# Tuning an antibody against Lachancea LADA_0H03136g1_1

The starting design is an antibody Fv that lays its long heavy CDR3 loop along a helix of the target, LADA_0H03136g1_1 from Lachancea, and holds the target's C-terminal tail between its heavy and light chains. Every structure and binding outcome here is computed, and none comes from an experiment.

Target sequence, possibly one domain of the protein: MDTKDILLTLESIKKACSALCRQEQRRTLLSKDTRLFLESVFEKKRCPNSRERKAIADKCGLTPVQVGVWFRNRRARFVPHFT

Starting design: VH: QVQLVQSGAEVKKPGSSVKVSCKASGGSSDDYIYGWVRQAPGQGLEWVGSVVTSDGFANYARKFQGRVTITADKSSNIAYMELTSLRFEDTAVYYCARKRILVDLNEDPDSDENLPVWGQGTTVTVSS VL: QSALTQPPSASGSPGQSVTISCTGTYNDVGYFDLASWYQQHAGKVPKLMIFEVSKRPSGVPDRFSGSKSGNTASLTVSGLQAEDEADYYCSSVDFSRRELVFGGGTKLTVL

The predicted pose of the binder on its target:
Amino acid sequence: MDTKDILLTLESIKKACSALCRQEQRRTLLSKDTRLFLESVFEKKRCPNSRERKAIADKCGLTPVQVGVWFRNRRARFVPHFT
Amino acid sequence: QVQLVQSGAEVKKPGSSVKVSCKASGGSSDDYIYGWVRQAPGQGLEWVGSVVTSDGFANYARKFQGRVTITADKSSNIAYMELTSLRFEDTAVYYCARKRILVDLNEDPDSDENLPVWGQGTTVTVSS
Amino acid sequence: QSALTQPPSASGSPGQSVTISCTGTYNDVGYFDLASWYQQHAGKVPKLMIFEVSKRPSGVPDRFSGSKSGNTASLTVSGLQAEDEADYYCSSVDFSRRELVFGGGTKLTVL
């Protein structure tokens, strides 16, 4: 293995480590399909009530509490409020 | 416990600009909202605007649109508010506040760490 | 001009209860459960007493309570104490304008 091969190998390892770090940082985050679903719901309903949260949760495999947290986070980006 | 420390008092002439800073004593890779609220002497609280640290998305009260710029430097944990074309009625105490917005789905969103923290205020006086 | 309407003053004797109102519109107080209440003593920074209508941060005594009916949020202070004498501000979010809004404030006097 020459110097060029070593450098290419190190760059590949660096890229894989960065991807693994992002994956670990996202262990509590949602799949792409779930995020797209929740974004599509947010476009129509900014603050689902408790019955709506239950229905959303059933469709995406979350608890109603988790859905509530997701919408709280999303609303904060839509209307920047610190209250 | 995070603390927000704001820059010192400013005395400015009408027509000039002021830039107030707000430094957080701690931070993380989390996403935050920094907000600015002002209070003229003997008056109530008035929202100026806010910024989200991850993407720099800012929102301003219509009253200040065009004269205010609110930014945040995530790497330094400092937020800024710049107000231009100052008038006498801009004399006020300017407060910053910060709130964590990216709560983990399994976290308690109502815990104290997810509630806003306020700075001490910065007095801006506009006089001739 | 305040977006949310509060009475300019309120008063009560020690041990009594006082309720401060905060009236807005459907687009701010009515639509979401985001009303908050701040206490401000003279010369001090505002302190969050109630958030999301009725929730208390740690360290806020349970004699402070919040509620909402229609487009009006309310702060109730029971068992009034001298240190409750302060200015009180409500806040909410106007989702149609995408703005944070405050009430004009209520000066609470303990007699």

Numbering is sequential along each chain. Antibody residues are marked heavy or light, and unmarked residues belong to the target.

Heavy Leu105 rests against Leu30, Gln66, Val69 and Trp70, while heavy Asp104 and heavy Asn106 form hydrogen bonds nearby. In the tail, Phe82 reaches the heavy framework and Thr83 meets the light chain. Each step alters the best design so far, called the reference, and is judged against it.

## Step 1: heavy p.Ser50Gln

Problem: Heavy Ser50, in CDR2, touches Pro80 and hydrogen-bonds to its backbone. What does a longer polar side chain do?

Solution: The predicted effect is negative. Glutamine touches Pro80 without the bond, and heavy Ile33 and heavy Asn59 lose that proline. The extra length probably crowds its neighbours.

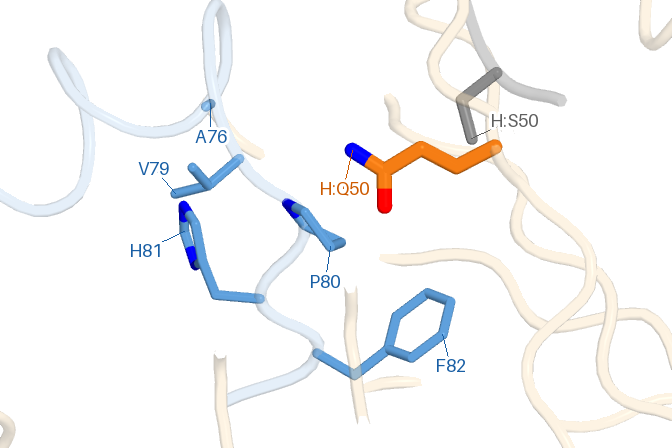
Heavy p.Ser50Gln near Pro80, with the old side chain gray, the new one orange and target residues blue. The close-ups each come from a single predicted structure, whose polar contacts are dashed; the description keeps to bonds found in a majority of the models.

## Step 2: heavy p.Ala97Phe

Problem: Heavy Ala97, at the base of CDR3, lies against Phe82. How does an aromatic ring fare here?

Solution: It brings a predicted loss. The new ring cannot be placed reliably, so lack of room beside Phe82 is only a guess.

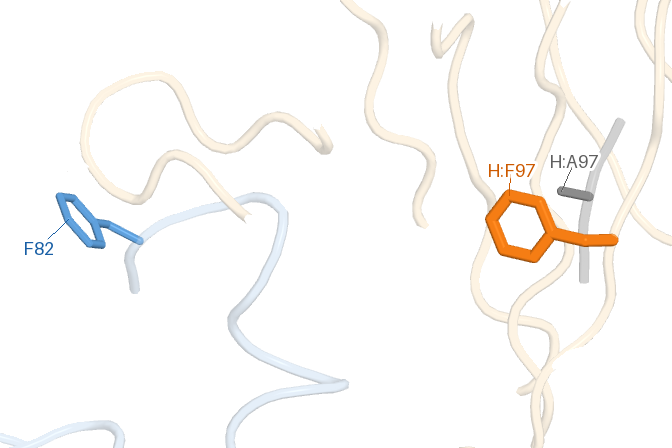
Heavy p.Ala97Phe beside Phe82.

## Step 3: light p.Leu100His

Problem: Light Leu100, in CDR3, contacts Phe82 and Thr83. What happens with a polar ring instead?

Solution: The predicted effect is about neutral, and leucine stays. Histidine touches the same residues, apparently without putting its polar atoms to use.

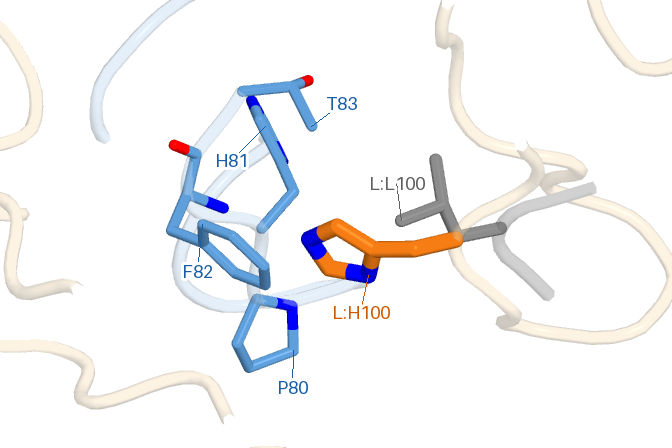
Light p.Leu100His near Phe82 and Thr83.

## Step 4: heavy p.Leu102Phe

Problem: Heavy Leu102, in CDR3, only grazes Asn73 on the helix. Does phenylalanine make a difference?

Solution: A predicted gain makes this the reference. The ring lies against Asn73, and farther away light Ser36 and light Tyr38 gain hydrogen bonds to Thr83. A broad, flat side chain may fit this helix surface better.

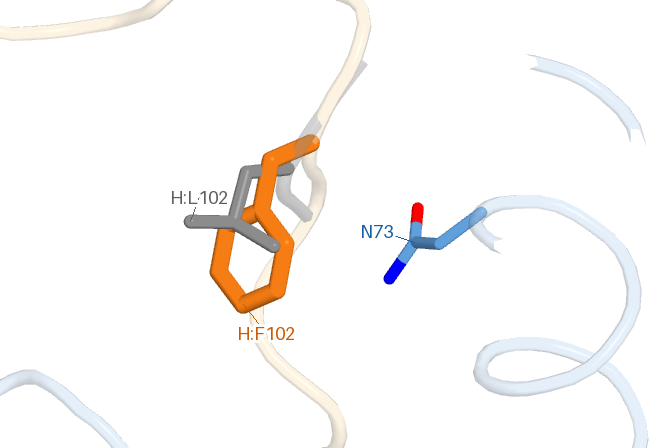
Heavy p.Leu102Phe beside Asn73.

## Step 5: heavy p.Gly35Gln, heavy p.Asn106Ser, light p.Phe95Met

Problem: Heavy Gly35 in CDR1 and light Phe95 in CDR3 brush Phe82 and Val79 respectively. Heavy Asn106 in CDR3 hydrogen-bonds to Thr28 and Gln66. What follows from changing them together?

Solution: The result is a predicted loss. Glutamine bonds to the His81 backbone, but serine hardly reaches Thr28 and methionine finds no lasting contact. The missing asparagine bonds are a plausible cause, though no change is isolated.

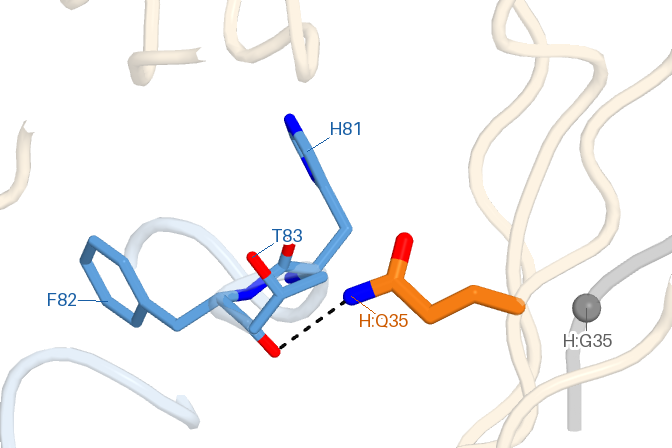
Heavy p.Gly35Gln near His81, Phe82 and Thr83.

## Step 6: heavy p.Ser29Glu, heavy p.Ile101Val, heavy p.Leu105Ile

Problem: Heavy Ser29, in CDR1, has no regular target partner. In CDR3, heavy Ile101 touches Ala76 and bonds through its backbone to Arg72, while heavy Leu105 sits among Thr28, Leu30, Gln66, Val69 and Trp70. How does this combination compare?

Solution: Its predicted effect is negative. Glutamate skims Gln23, valine keeps the backbone bond but loses Ala76, and isoleucine loses Leu30. Poorer hydrophobic packing may be responsible.

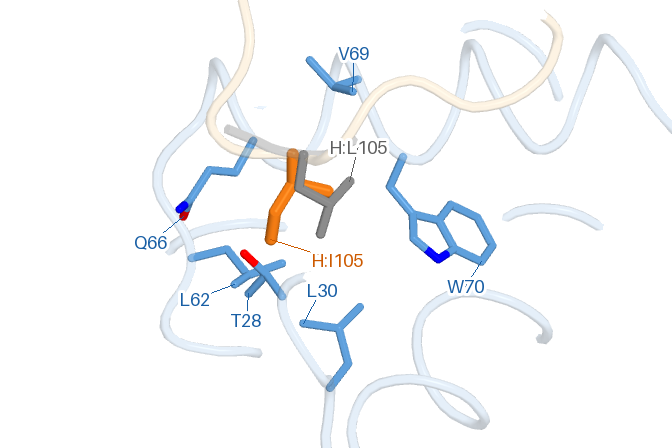
Heavy p.Leu105Ile among Thr28, Leu30, Gln66, Val69 and Trp70.

## Step 7: light p.Leu100Gln

Problem: Light Leu100 still rests on Phe82 and Thr83. What does a flexible amide do here?

Solution: The predicted effect is positive, and the change joins the reference. Glutamine contacts His81 and Phe82 and hydrogen-bonds to the backbone of Phe82 and Thr83, as well as the Thr83 side chain. Light Ser36 and light Tyr38 lose their Thr83 bonds. The amide seems to satisfy polar tail atoms that neither leucine nor histidine engages.

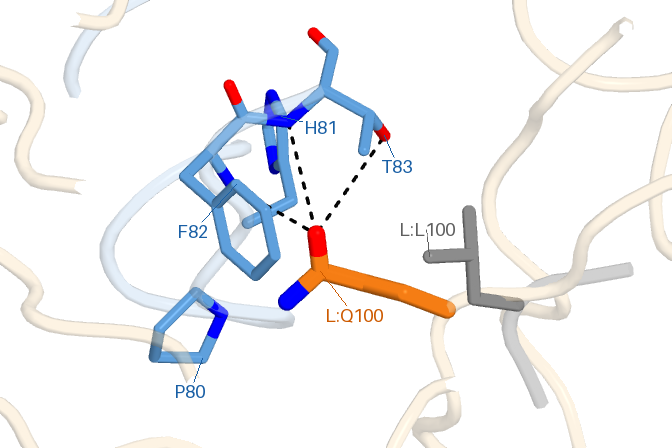
Light p.Leu100Gln near His81, Phe82 and Thr83.

## Step 8: heavy p.Asn106Arg

Problem: Heavy Asn106 bridges Thr28 and Gln66 with hydrogen bonds. How does a long, positively charged donor compare?

Solution: Arginine gives a predicted loss. It holds no stable target contact, and heavy Asp104 loses its bond to the Thr28 backbone. The bridge probably depends on asparagine's particular reach.

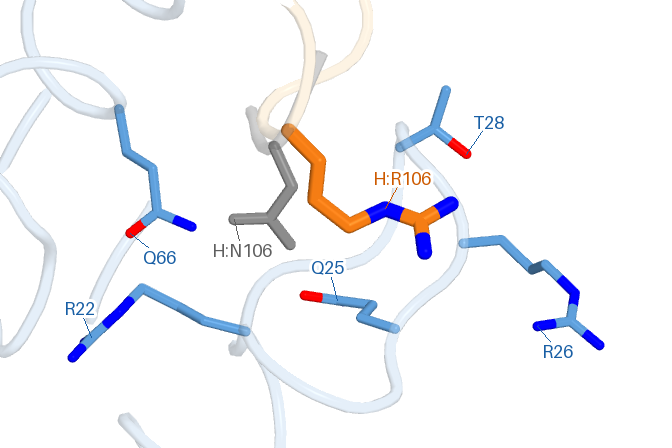
Heavy p.Asn106Arg with Arg22, Arg26, Thr28 and Gln66.

## Step 9: heavy p.Phe102Leu, heavy p.Asn106Thr, light p.Ser36Asn

Problem: Heavy Phe102 now touches Arg27 and Asn73, heavy Asn106 bonds to Thr28 and Gln66, and light Ser36 in CDR1 just reaches Thr83. What is the joint effect?

Solution: The predicted loss is large. Leucine contacts Asn73 and Arg77, and light Asn36 bonds to the Thr83 backbone, but threonine merely brushes Gln25 and Thr28. The broken bridge may contribute, although each change's share is unknown.

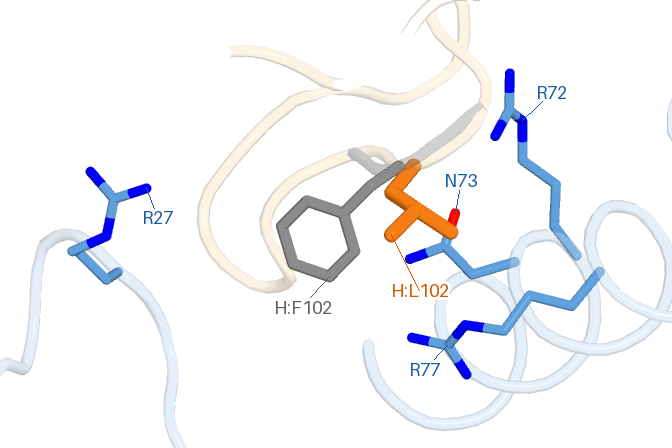
Heavy p.Phe102Leu near Arg27, Arg72, Asn73 and Arg77.

## Step 10: heavy p.Asn106Gly

Problem: What if heavy Asn106, the partner of Thr28 and Gln66, trades its side chain for backbone flexibility?

Solution: A predicted loss follows. Glycine makes no persistent contact, heavy Asp104 loses its Thr28 bonds, and heavy Phe102 leaves Arg27. This suggests that asparagine also steadies the surrounding loop.

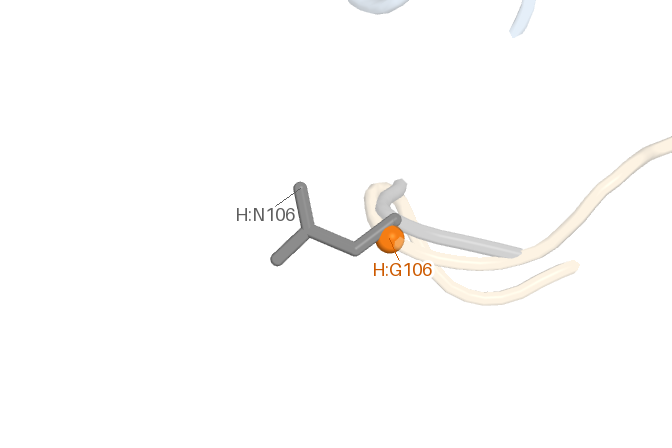
Heavy p.Asn106Gly, with the old binder laid onto the new pose and no target residue close enough to draw.

## Step 11: heavy p.Phe102Leu

Problem: Heavy Phe102 lies against Arg27 and Asn73. What happens when leucine returns on its own?

Solution: The predicted effect is negative. Leucine touches Asn73 and Arg77, and its backbone bonds to Arg27, while the backbone of heavy Arg100 loses a bond to Arg72. These contacts do not clearly explain the outcome, but the preference for phenylalanine agrees with step 4.

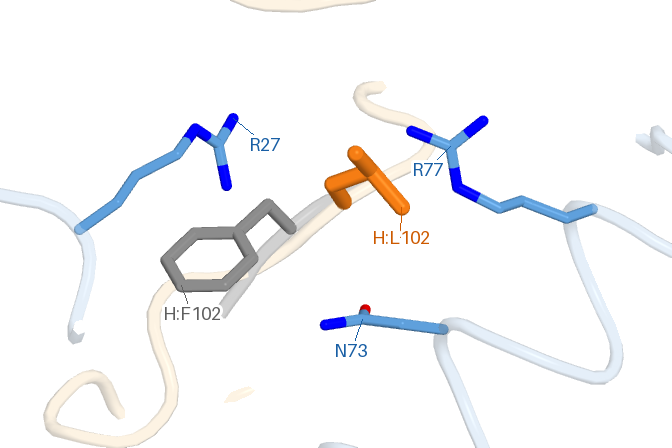
Heavy p.Phe102Leu beside Arg27, Asn73 and Arg77.

## Step 12: heavy p.Ile33Leu, heavy p.Leu105Tyr, light p.Ser36Pro

Problem: Heavy Ile33, in CDR1, covers Pro80, His81 and Phe82. Heavy Leu105 occupies its patch around Leu30, Gln66 and Trp70, and light Ser36 grazes Thr83. How do these new shapes fare?

Solution: Together they produce a large predicted loss. Heavy Leu33 keeps the tail contacts and proline meets Thr83, but tyrosine loses Gln66. Tyrosine may be too bulky, or proline may strain the light backbone; the contacts do not settle it.

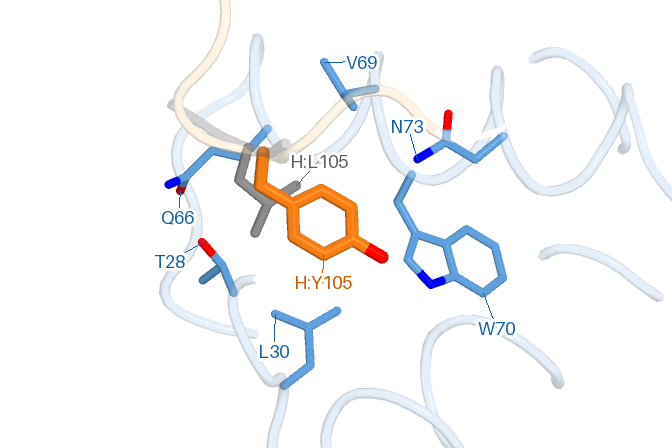
Heavy p.Leu105Tyr near Leu30, Gln66, Val69 and Trp70, with the old binder laid onto the new pose.

## Step 13: heavy p.Asp104Gly

Problem: Heavy Asp104, in CDR3, touches Arg27 and hydrogen-bonds to the backbone and side chain of Thr28. What does removing its side chain do?

Solution: It causes a predicted loss. Glycine only skims Arg26 and Val69, and heavy Arg100 ends up near the like-charged Arg26. Aspartate probably supplies both an anchor and a countercharge for this arginine-rich loop.

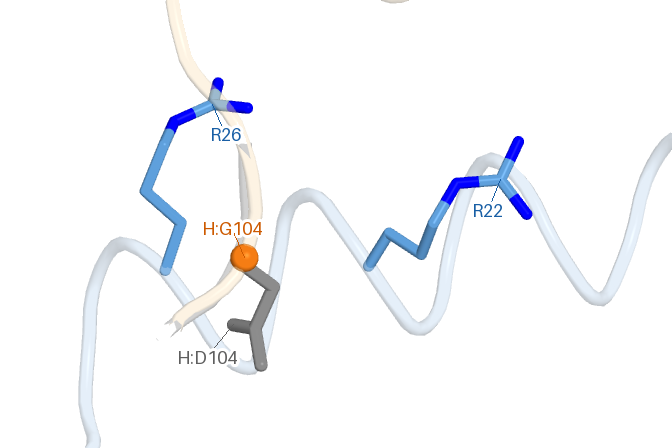
Heavy p.Asp104Gly near Arg22 and Arg26, with the old binder laid onto the new pose.

## Step 14: heavy p.Asp104Asn

Problem: Asparagine resembles heavy Asp104 in shape but is uncharged. How does it fare at aspartate's contacts with Arg27 and Thr28?

Solution: Here too the predicted effect is negative. The Thr28 bonds vanish, leaving faint contact with Arg26, Arg27 and Val69. Since size is nearly unchanged, the carboxylate itself appears to matter.

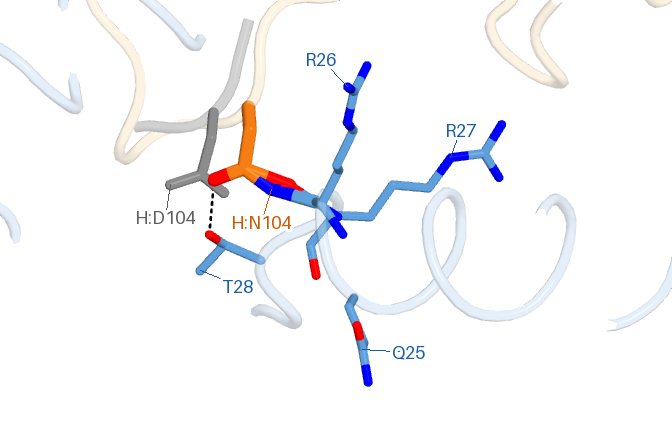
Heavy p.Asp104Asn near Arg26, Arg27 and Thr28.

## Step 15: heavy p.Ile33Leu, light p.Ser36Tyr, light p.Arg98Tyr

Problem: Heavy Ile33 spans Pro80 to Phe82, and light Ser36 brushes Thr83. Light Arg98, in CDR3, touches Val79 and bonds to the Phe78 backbone. What comes of this set?

Solution: The predicted effect is strongly negative. Leucine keeps its position's contacts, light Tyr36 bonds to the Thr83 backbone, and light Tyr98 rests on Phe78 and Val79 without arginine's bond. Heavy Arg100 and heavy Ile101 lose their backbone bonds to Arg72, so added bulk around the tail may shift the loop on the helix.

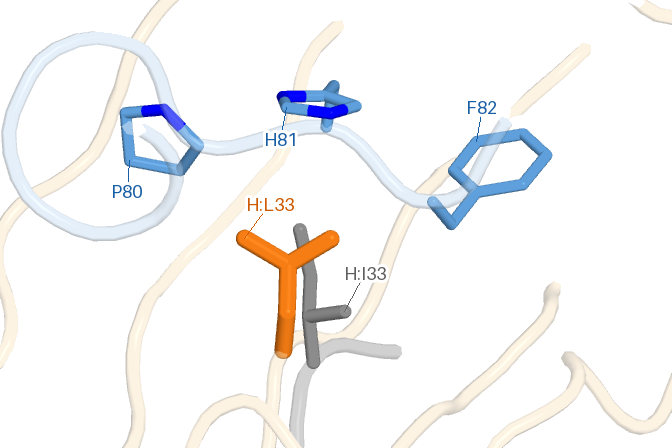
Heavy p.Ile33Leu beside Pro80, His81 and Phe82.

## Step 16: heavy p.Ser50Arg

Problem: In the current reference, heavy Ser50 has no consistent target contact. What does arginine's reach change?

Solution: The outcome is a predicted loss. Arginine bonds to the Ala76 backbone and touches Pro80, but heavy Ile33 loses Pro80, His81 and Phe82. As with glutamine, a long side chain seems to displace a useful neighbour.

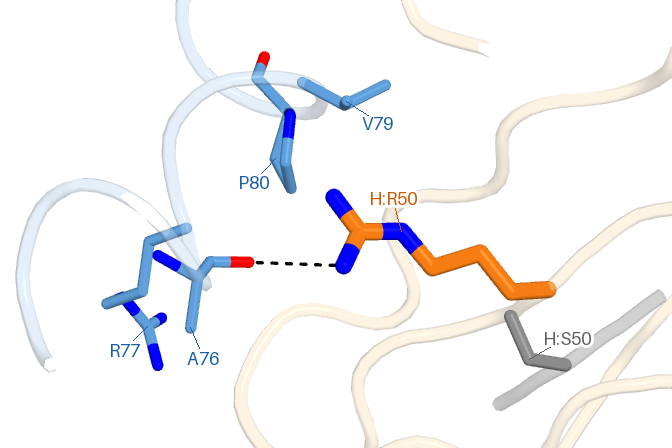
Heavy p.Ser50Arg near Ala76 and Pro80.

## Step 17: light p.Asp33Glu

Problem: Light Asp33, in CDR1, makes glancing contact with Cys47. Does a longer acid matter?

Solution: The prediction is essentially unchanged, and aspartate stays. Glutamate also just reaches Cys47, so the same charge at a marginal contact probably alters little.

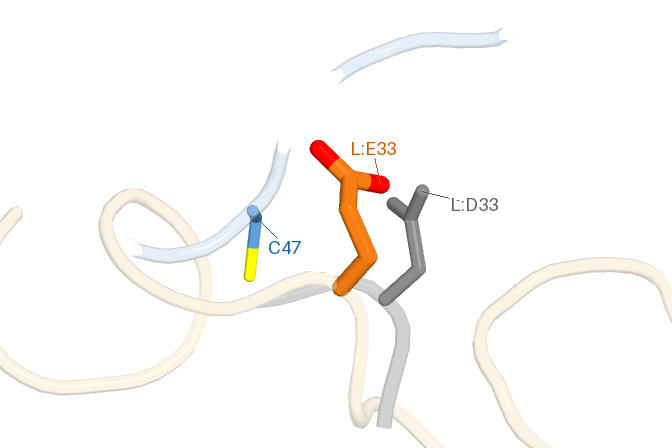
Light p.Asp33Glu beside Cys47.

## Step 18: heavy p.Ile33Val, heavy p.Val103Leu, light p.Gly30Glu

Problem: Heavy Ile33 contacts Pro80 through Phe82. Heavy Val103, in CDR3, touches Val69 and Arg72 and bonds through its backbone to Asn73. Light Gly30, in CDR1, has no settled target contact. How does this combination do?

Solution: A large predicted gain makes it the reference. Valine keeps the tail contacts, leucine keeps Arg72 and the Asn73 bond but loses Val69, and glutamate finds no lasting partner. Heavy Ser50 and heavy Phe57 now meet Pro80, and the heavy Phe102 backbone bonds to Asn73, although heavy Ile101 loses its bond to Arg72. The interface may settle into a better fit, but no single change can take the credit.

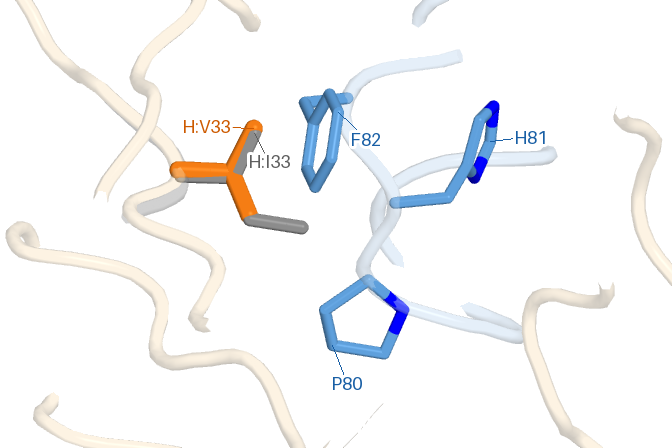
Heavy p.Ile33Val near Pro80, His81 and Phe82, with the old binder laid onto the new pose.

## The resulting design

The best design overall carries heavy p.Ile33Val, heavy p.Leu102Phe, heavy p.Val103Leu, light p.Gly30Glu and light p.Leu100Gln. Its predicted gain over the start is large, and its interface is modelled with confidence.

Final sequence: VH: QVQLVQSGAEVKKPGSSVKVSCKASGGSSDDYVYGWVRQAPGQGLEWVGSVVTSDGFANYARKFQGRVTITADKSSNIAYMELTSLRFEDTAVYYCARKRIFLDLNEDPDSDENLPVWGQGTTVTVSS VL: QSALTQPPSASGSPGQSVTISCTGTYNDVEYFDLASWYQQHAGKVPKLMIFEVSKRPSGVPDRFSGSKSGNTASLTVSGLQAEDEADYYCSSVDFSRREQVFGGGTKLTVL

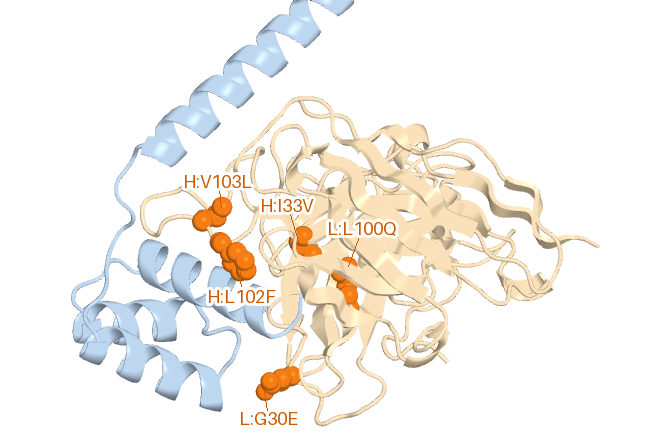
The final complex, with the target pale blue, the binder pale orange and side chains that differ from the start as orange spheres.

## What this target wants

Along the helix and the arginine-rich loop, the predictions favor an aromatic ring at heavy 102 against Asn73, aspartate at heavy 104 for Thr28, and asparagine at heavy 106 bridging Thr28 and Gln66. Leucine at heavy 105 appears to suit the patch around Leu30 and Trp70, though its replacements occur only in combinations.

At the tail, they favor glutamine at light 100 to hydrogen-bond with the backbone, and small residues at heavy 50 and heavy 97 beside Pro80 and Phe82. Heavy Val33, heavy Leu103 and light Glu30 are supported only as a set.

The predictions argue against crowding the tail, removing the charge at heavy 104 or giving up the amide at heavy 106. They also suggest caution at light Ser36, since every combination replacing it shows a large predicted loss despite closer contact with Thr83.